# Side chains at a minibinder's interface with a putative tRNA methyltransferase

The target was a putative tRNA (cytidine(34)-2'-O)-methyltransferase from Actinomycetota.

Target sequence: MLSAEKAATTETVTPHLCYYSPRIPGNTGSAIRLCAVTGTILHLVEPLGFNLRDTKLRRAGLDYHDMAHVVLHPNFDNLVESMPNSRIIAFTAHATKLYTEVEYKPTDILLFGPEPGDIPDPMDIMEGPHVAEQVRLPMRPSLRSLNLTNCASIAIYEAWRQLNFAGGR

Starting binder: MAEAELEGARLRIVEAKGSLYITLTFDDDDDDDDDDDDALLEILLDIIQEAIEEWRRERRAAQ

Backbone model:
């Protein structure tokens, strides 16, 4: 049966969002809501640092009017193989190119690494051979970082703005 | 493939080519009862988590 492959290849009005090895359940919960309201497919790459029974995931909350499409991949190579016609655009603080300097396509995958903290950024992934563009959000000088899903929201809405908010109102 | 249909929601979980595809659809409702929404979502997340654990076990068994 081809239903799962159809779901995986359904064209979207925004790029795909991908969290590599997310650690904080609230960020993933917020991403699910973001993706549902923007018509975005959310990709999560194992290992996850939480389980879905975590109450913070529930508090970040799905809305009853949403349709959510989430794809869980066992590793990064599997993500790449499942999306062979997509560009991967990695969001890192180390990049010199601003996120607004990319011309986004609905087939793009906007890749975010795990939340900063206990483990280092997976630079072998974020700067690896499968990444087509590395970009950053600009910030004032600060010791604090912006919440992962706040960053993802900004990125998705810039891409959607470039796509004339297709499918939106 | 696992499917669950609860009052107000449909959950579909399919494994394909090593990845787990999760589709959650809520029926339109009047939004009158937030407590029922939380209970339904809790059940759905538990079902999804169990499916993830089975998917993980199957991958380990295949290695």
């Amino acid at each position: 049966m081809l239903s799962a492959e159809k779901a995986a290849t359904t064209e979207t009005v925004t790029p795909h969002l991908c969290y590599y090895s997310p650690r904080i359940p609230g960020n993933t919960g917020s991403a699910i809501r973001l993706c549902a309201v923007t018509g975005t497919i959310l990709h999560l790459v194992e290992p996850l640092g939480f389980n879905l029974r975590d109450t913070k995931l529930r508090r970040a909350g799905l809305d009853y009017h949403d349709m959510a499409h989430v794809v869980l991949h066992p590793n990064f190579d599997n993500l790449v193989e499942s999306m062979p016609n997509s560009r991967i655009i990695a969001f890192t603080a180390h990049a010199t190119k601003l996120y607004t300097e990319v011309e986004y396509k609905p087939t793009d995958i906007l890749l975010f690494g795990p939340e900063p903290g206990d483990i280092p950024d997976p630079m072998d992934i974020m700067e690896g051979p499968h990444v087509a563009e590395q970009v950053r959000l600009p910030m004032r000088p600060s010791l604090r970082s912006l919440n992962l899903t706040n960053c993802a929201s900004i990125a998705i809405y810039e891409a959607w703005r470039q796509l004339n908010f297709a499918g939106g109102r | 493939m696992a499917e669950a249909e609860l009052e107000g929601a449909r959950l579909r979980i399919v494994e394909a080519k090593g990845s787990l595809y999760i589709t959650l659809t809520f029926d339109d409702d009047d939004d009158d009862d937030d407590d029922d929404d939380d209970a339904l979502l809790e059940i759905l997340l538990d079902i999804i988590q169990e499916a993830i654990e089975e998917w993980r076990r199957e991958r380990r068994a295949a290695q």

All structures and outcomes here were computed, so a gain or loss of affinity is a prediction and was never measured.

## The strand facing target V70

Swapping I22F+W55L in the binder was expected to reduce affinity sharply, leaving the starting design as the parent sequence. I22, on the binder's third strand, had made a backbone hydrogen bond with target V70 and packed against it. W55, on the helix, had covered target E46, L72, H73 and P74. The variant could not be placed reliably, perhaps because leucine cannot span the surface that tryptophan does.

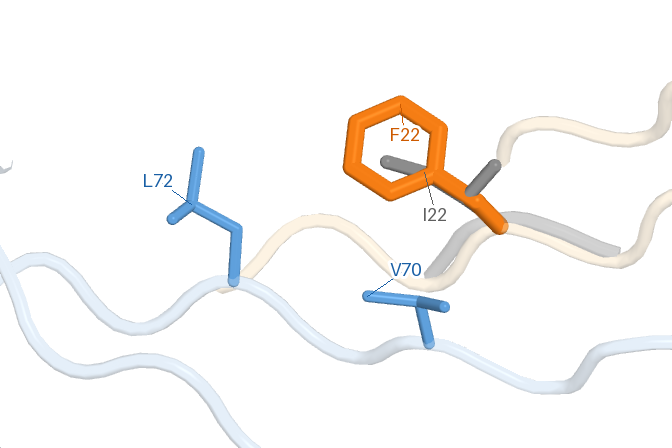
I22F is shown near target V70 and L72, with the old side chain gray, the new one orange and target residues blue. Each close-up shows one of several predicted models, with close polar atoms joined by dashes; the text follows the consensus of the predictions, so the two can differ.

With I22F+D27Y+D37N+L45V, expected affinity was essentially unchanged, and the parent sequence stayed. F22 kept the bond and packing with target V70, which casts suspicion on W55L in the previous variant. Y27 hardly reached the target, N37 traded target Y64 for target R59, and V45 held on to target L52 while moving from R58 to R53.

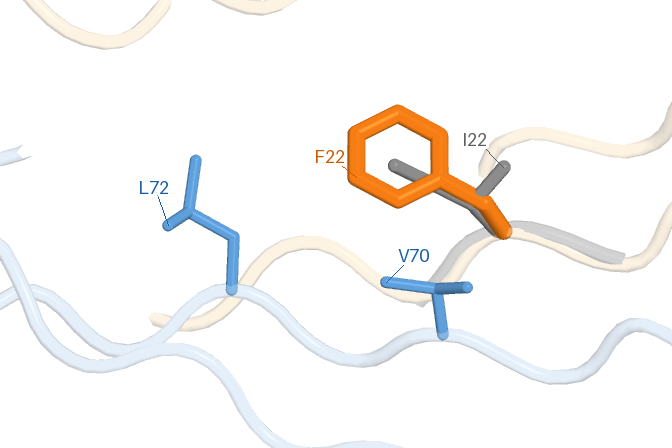
I22F is shown beside target V70 and L72.

I22L+L45V was likewise expected to leave affinity about the same and was not adopted. L22 preserved isoleucine's contacts, and V45 again met target L52 and R53. Position 22 seemed to accept several sizeable hydrophobic side chains.

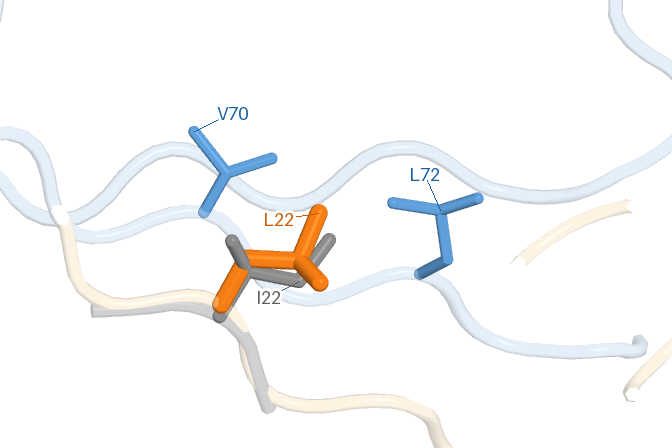
I22L is shown with target V70 and L72.

Affinity was expected to drop with I22V+I52L, so neither swap was kept. V22 still bonded to the backbone of target V70 but no longer packed on it. On the helix, isoleucine 52 had touched target L52 and L72, whereas its replacement reached only L72. Either gap in the hydrophobic packing could have been responsible.

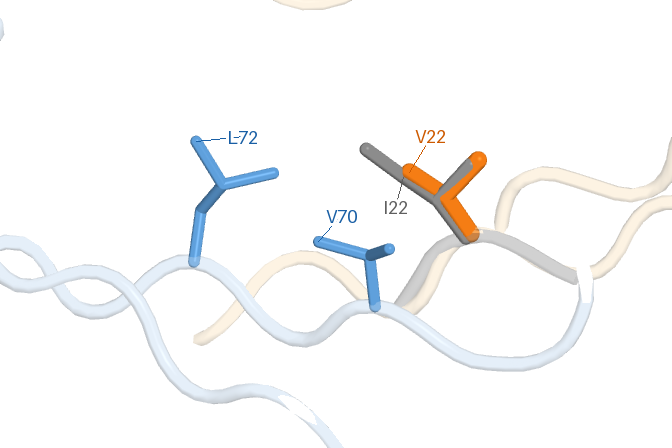
I22V appears alongside target V70 and L72.

## The helix and the target's loops

T25W+L40V+E42Y+D46W was expected to reduce affinity greatly and was discarded. Binder E42 and D46 had formed salt bridges with target R58 and R53. In a shifted pose, their aromatic replacements lay on target L52 and L57 instead. W25 reached target Y64 and M67, while V40 had no stable contact. The added packing apparently did not make up for the lost charge pairing.

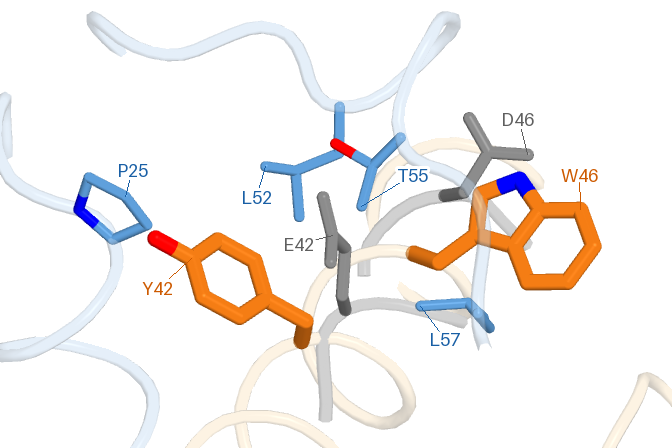
E42Y and D46W are shown with target P25, L52, T55 and L57, with the old binder laid onto the new pose.

A large loss of affinity was also expected for L20I+F26I+L45F+E50P, which was dropped. I20 added packing on target L72, but I26 lacked phenylalanine's contacts with target L62 and Y64, and F45 missed target L52. P50 gave up a salt bridge to target R53, and the pose moved. Proline lacks the amide hydrogen needed within a helix, so it may also have distorted the binder.

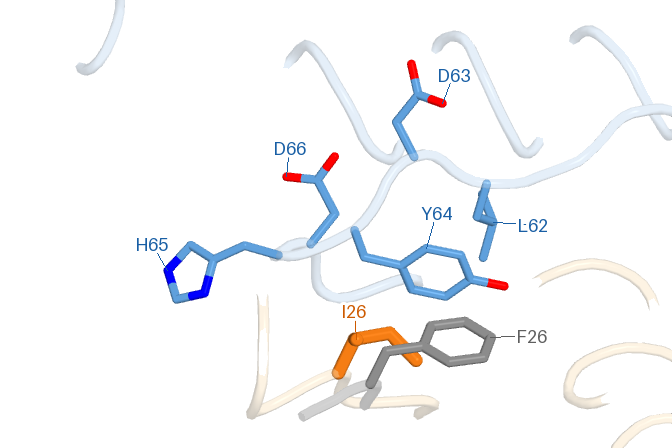
F26I is shown against target residues L62 through D66.

L20V+Y21T+D31Y+D37F was expected to reduce affinity, and the parent sequence stood. V20 packed on target L72, and T21 kept target V71 but exchanged A8 for H69. Binder D31 and D37 had hydrogen-bonded to target H65 and Y64; Y31 now engaged Y64, and F37 lay on L62. Binder S19 also lost its bonds to target H73 and N78, and I22 its packing on V70, suggesting a looser fit along the strand.

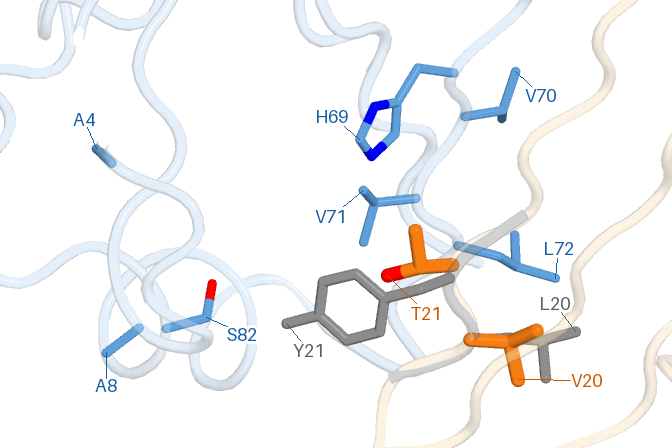
Y21T and L20V are shown with target A4, A8, H69, V70, V71, L72 and S82.

For I22R+F26P+Q49R+E53G, expected affinity fell steeply, and nothing was carried forward. No reliable complex emerged. The swaps put a charge at the hydrophobic contact with target V70 and a proline in the pairing strand. They also replaced Q49, which had bonded to the backbone of target L52, with a positive residue near target R53, and removed E53's salt bridge to that arginine. Any of these could have hurt.

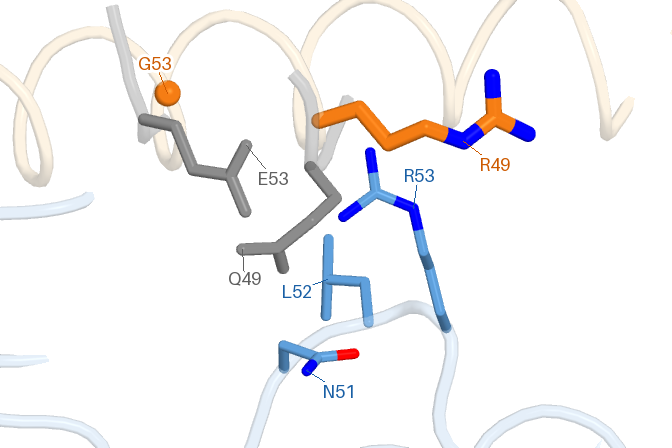
Q49R and E53G are shown near target N51, L52 and R53, with the variant laid onto the earlier design's pose.

L24V+Q49M was expected to reduce affinity substantially and was set aside. V24 retained the backbone bond to target A68 and added packing on M67. M49 touched target L52 and R53, but methionine's side chain could not replace glutamine's hydrogen bond. Binder L45 and I48 came away from target L52, and E50 from R53, so that hydrogen bond may have helped seat the helix.

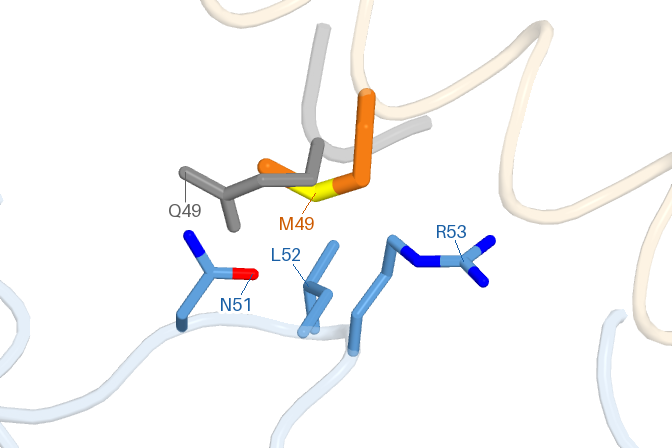
Q49M is shown beside target N51, L52 and R53.

The variant L20Q+E42W was expected to lose much of its affinity and was not retained. L20 had paired with the backbone of target L72, and E42 with the charge of target R58. With no dependable pose, the cause was unclear, though glutamine may have disrupted hydrophobic packing and tryptophan could not form the salt bridge.

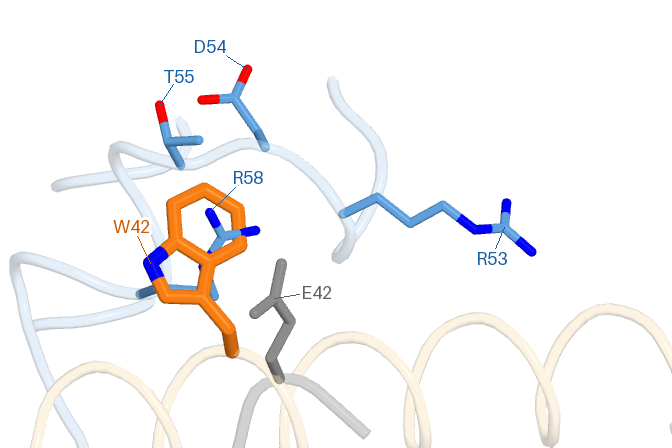
E42W is shown near target R53, D54, T55 and R58, with the variant laid onto the earlier design's pose.

## Around target Y64 and L52

L20M+F26Y+I48F+R59K was expected to reduce affinity markedly, leaving the parent sequence in place. M20, F48 and K59 kept their predecessors' contacts with target L72, L52 and P74, respectively. Y26 still packed on target Y64 but lost L62 and the backbone bond to D66. Binder L45 also lost target L52, possibly crowded by the nearby F48, although no single swap could be blamed.

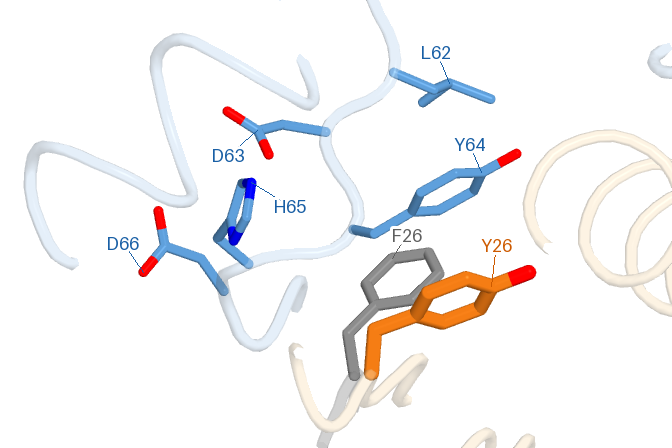
F26Y is shown with target residues L62 through D66.

A severe reduction in affinity was expected from D31H+I52S, and it too was discarded. Loop residue D31 had bonded to target H65, while I52 had bridged target L52 and L72. The variant had no trustworthy placement. A small, polar serine plausibly left that pair of leucines poorly covered.

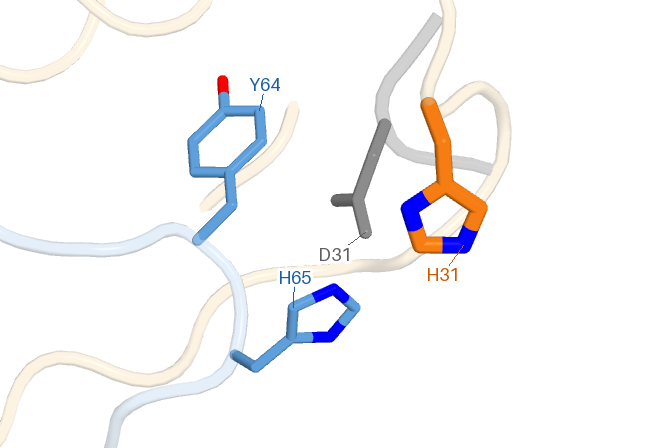
D31H is shown near target Y64 and H65, with the variant laid onto the earlier design's pose.

V14I+I48Q was expected to reduce affinity and was not kept. I14, on the second strand, gained contact with target A4, but Q48 only grazed target L52, where isoleucine had packed. Binder L45 and Q49 lost their hold on that leucine too. New salt bridges to target R53 and R58 apparently did not compensate.

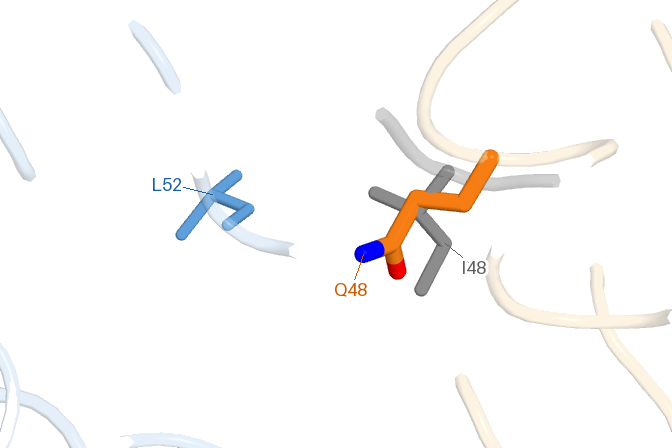
I48Q is shown next to target L52.

## Along the pairing strand

No appreciable change in affinity was expected for T23S+D29N, so the parent sequence remained. S23 hydrogen-bonded to target H69 where threonine had packed, perhaps an even trade. Loop position 29 had no lasting target contact before or after.

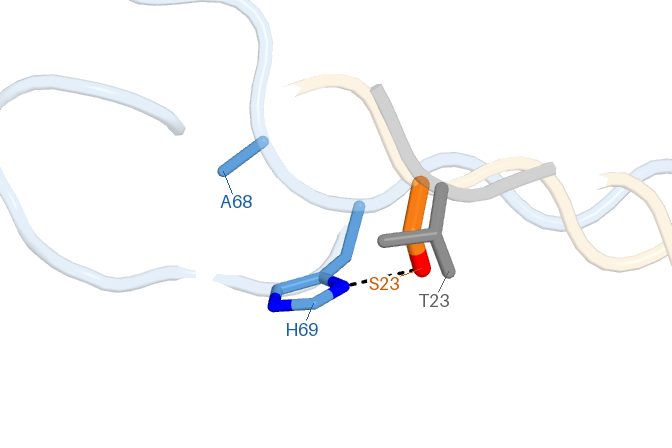
T23S is shown with target A68 and H69.

Y21H+F26H was expected to enhance affinity and became the parent sequence. H21 kept tyrosine's packing on target A8 and V71. H26 lay against target Y64 and H65, giving up L62 and the backbone bond to D66, while binder L24 gained packing and a backbone bond with target M67. This closer pairing may have explained the gain, which came despite binder D37 approaching the like-charged target D63. Neither histidine was tested alone.

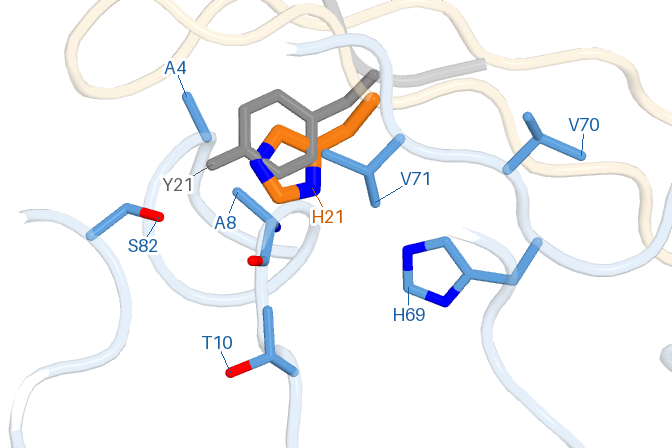
Y21H is shown among target A4, A8, T10, H69, V70, V71 and S82.

Against this new parent sequence, K17R+S19H was expected to reduce affinity and was dropped. R17 preserved the loop's backbone bond to target N78. H19 still bonded to N78 and packed on target H73 and V71, but lacked serine's hydrogen bond to H73. Binder T23 also left target H69, so the larger ring may have nudged the strand.

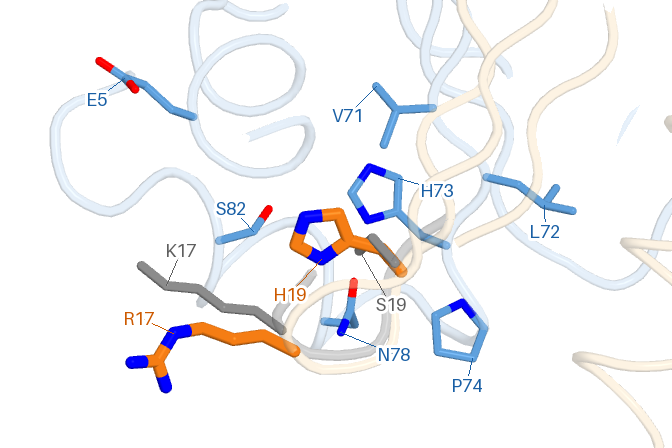
S19H and K17R are shown with target E5, V71, L72, H73, P74, N78 and S82.

Expected affinity fell heavily with K17Y+L24Y+E53Y+R59Y, and none of the swaps was kept. Y17 maintained the bond to target N78, Y24 spread over target Y64, H65 and M67, and Y59 added a hydrogen bond to target E46. However, Y53 made no stable contact in place of the salt bridge to target R53, and binder H21 lost target A8. Those losses, or crowding at position 24, may have outweighed the additions.

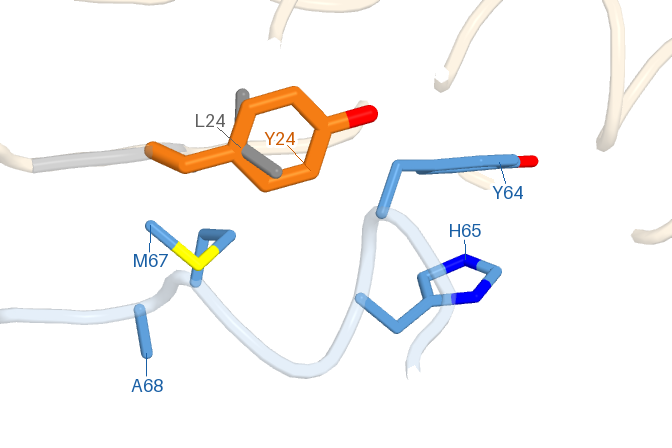
L24Y is shown with target Y64, H65, M67 and A68.

T23Y+W55V was expected to reduce affinity drastically, so the parent sequence held. The complex could not be modelled with confidence. Tyrosine may have been too bulky beside target H69, and valine too small to cover target L72 through P74. The result echoed the W55L variant, though neither isolated position 55.

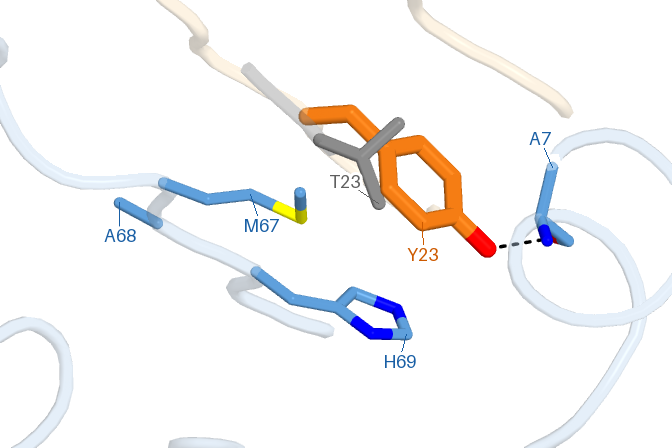
T23Y is shown near target A7, M67, A68 and H69.

S19A+L24A+H26Y+L44M was expected to enhance affinity, and all its swaps were adopted. A19 packed on target H73 without serine's hydrogen bonds, which suggests they were dispensable. A24 kept the backbone bond to target A68 and the packing on M67, though not the bond to M67. Y26 packed on target Y64, H65 and M67 and bonded to the backbones of Y64 and M67, while M44 extended leucine's Y64 contact to M67. Binder L6 and E7 also reached target Y64, and I48 reached M67. Since Y26 had appeared in a much poorer variant, its fit may have depended on its neighbours, perhaps on room left by A24.

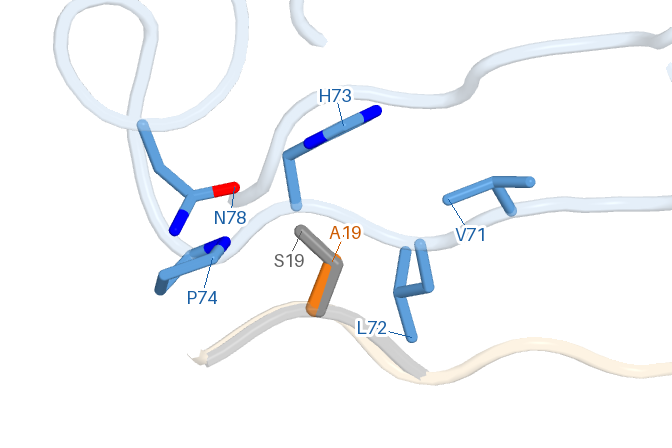
S19A is shown with target V71, L72, H73, P74 and N78.

## What the target favors

The best design overall carried S19A+Y21H+L24A+F26Y+L44M. It had a confidently modelled interface and was expected to enhance affinity over the starting binder.

Final binder: MAEAELEGARLRIVEAKGALHITATYDDDDDDDDDDDDALLEIMLDIIQEAIEEWRRERRAAQ

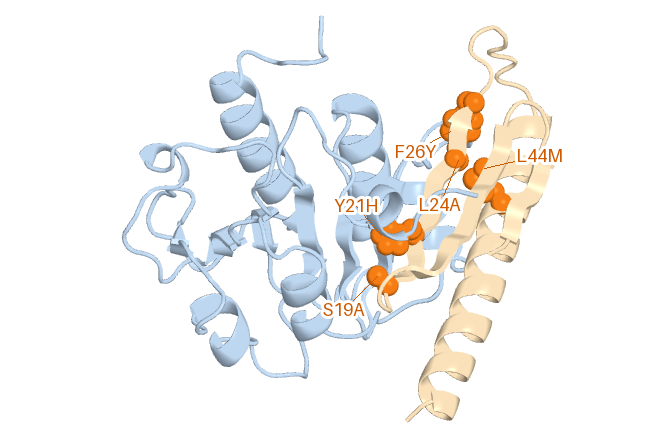
The whole final complex is shown with the target pale blue, the binder pale orange and side chains that differ from the start as orange spheres.

The predictions favored a binder strand pairing through positions 20, 22 and 24 with the backbones of target L72, V70 and A68. Isoleucine, leucine or phenylalanine suited position 22, and small residues suited 19 and 23. Histidine at 21 fitted against target A8 and V71. Around target Y64 and M67, the favored combination was A24, Y26 and M44.

On the helix, the predictions favored hydrophobic residues at 45, 48 and 52 against target L52, with Q49 bonding to its backbone and W55 covering target L72 through P74. Acidic residues at 46, 50 and 53 complemented target R53, and binder R56 paired with target E46.

Because swaps came in groups, the warnings are inferences. The predictions argued against shrinking W55, placing polar residues at 20, 22, 48 or 52, adding proline to the strand or helix, and replacing the acids at 42, 46 or 53 with aromatic rings.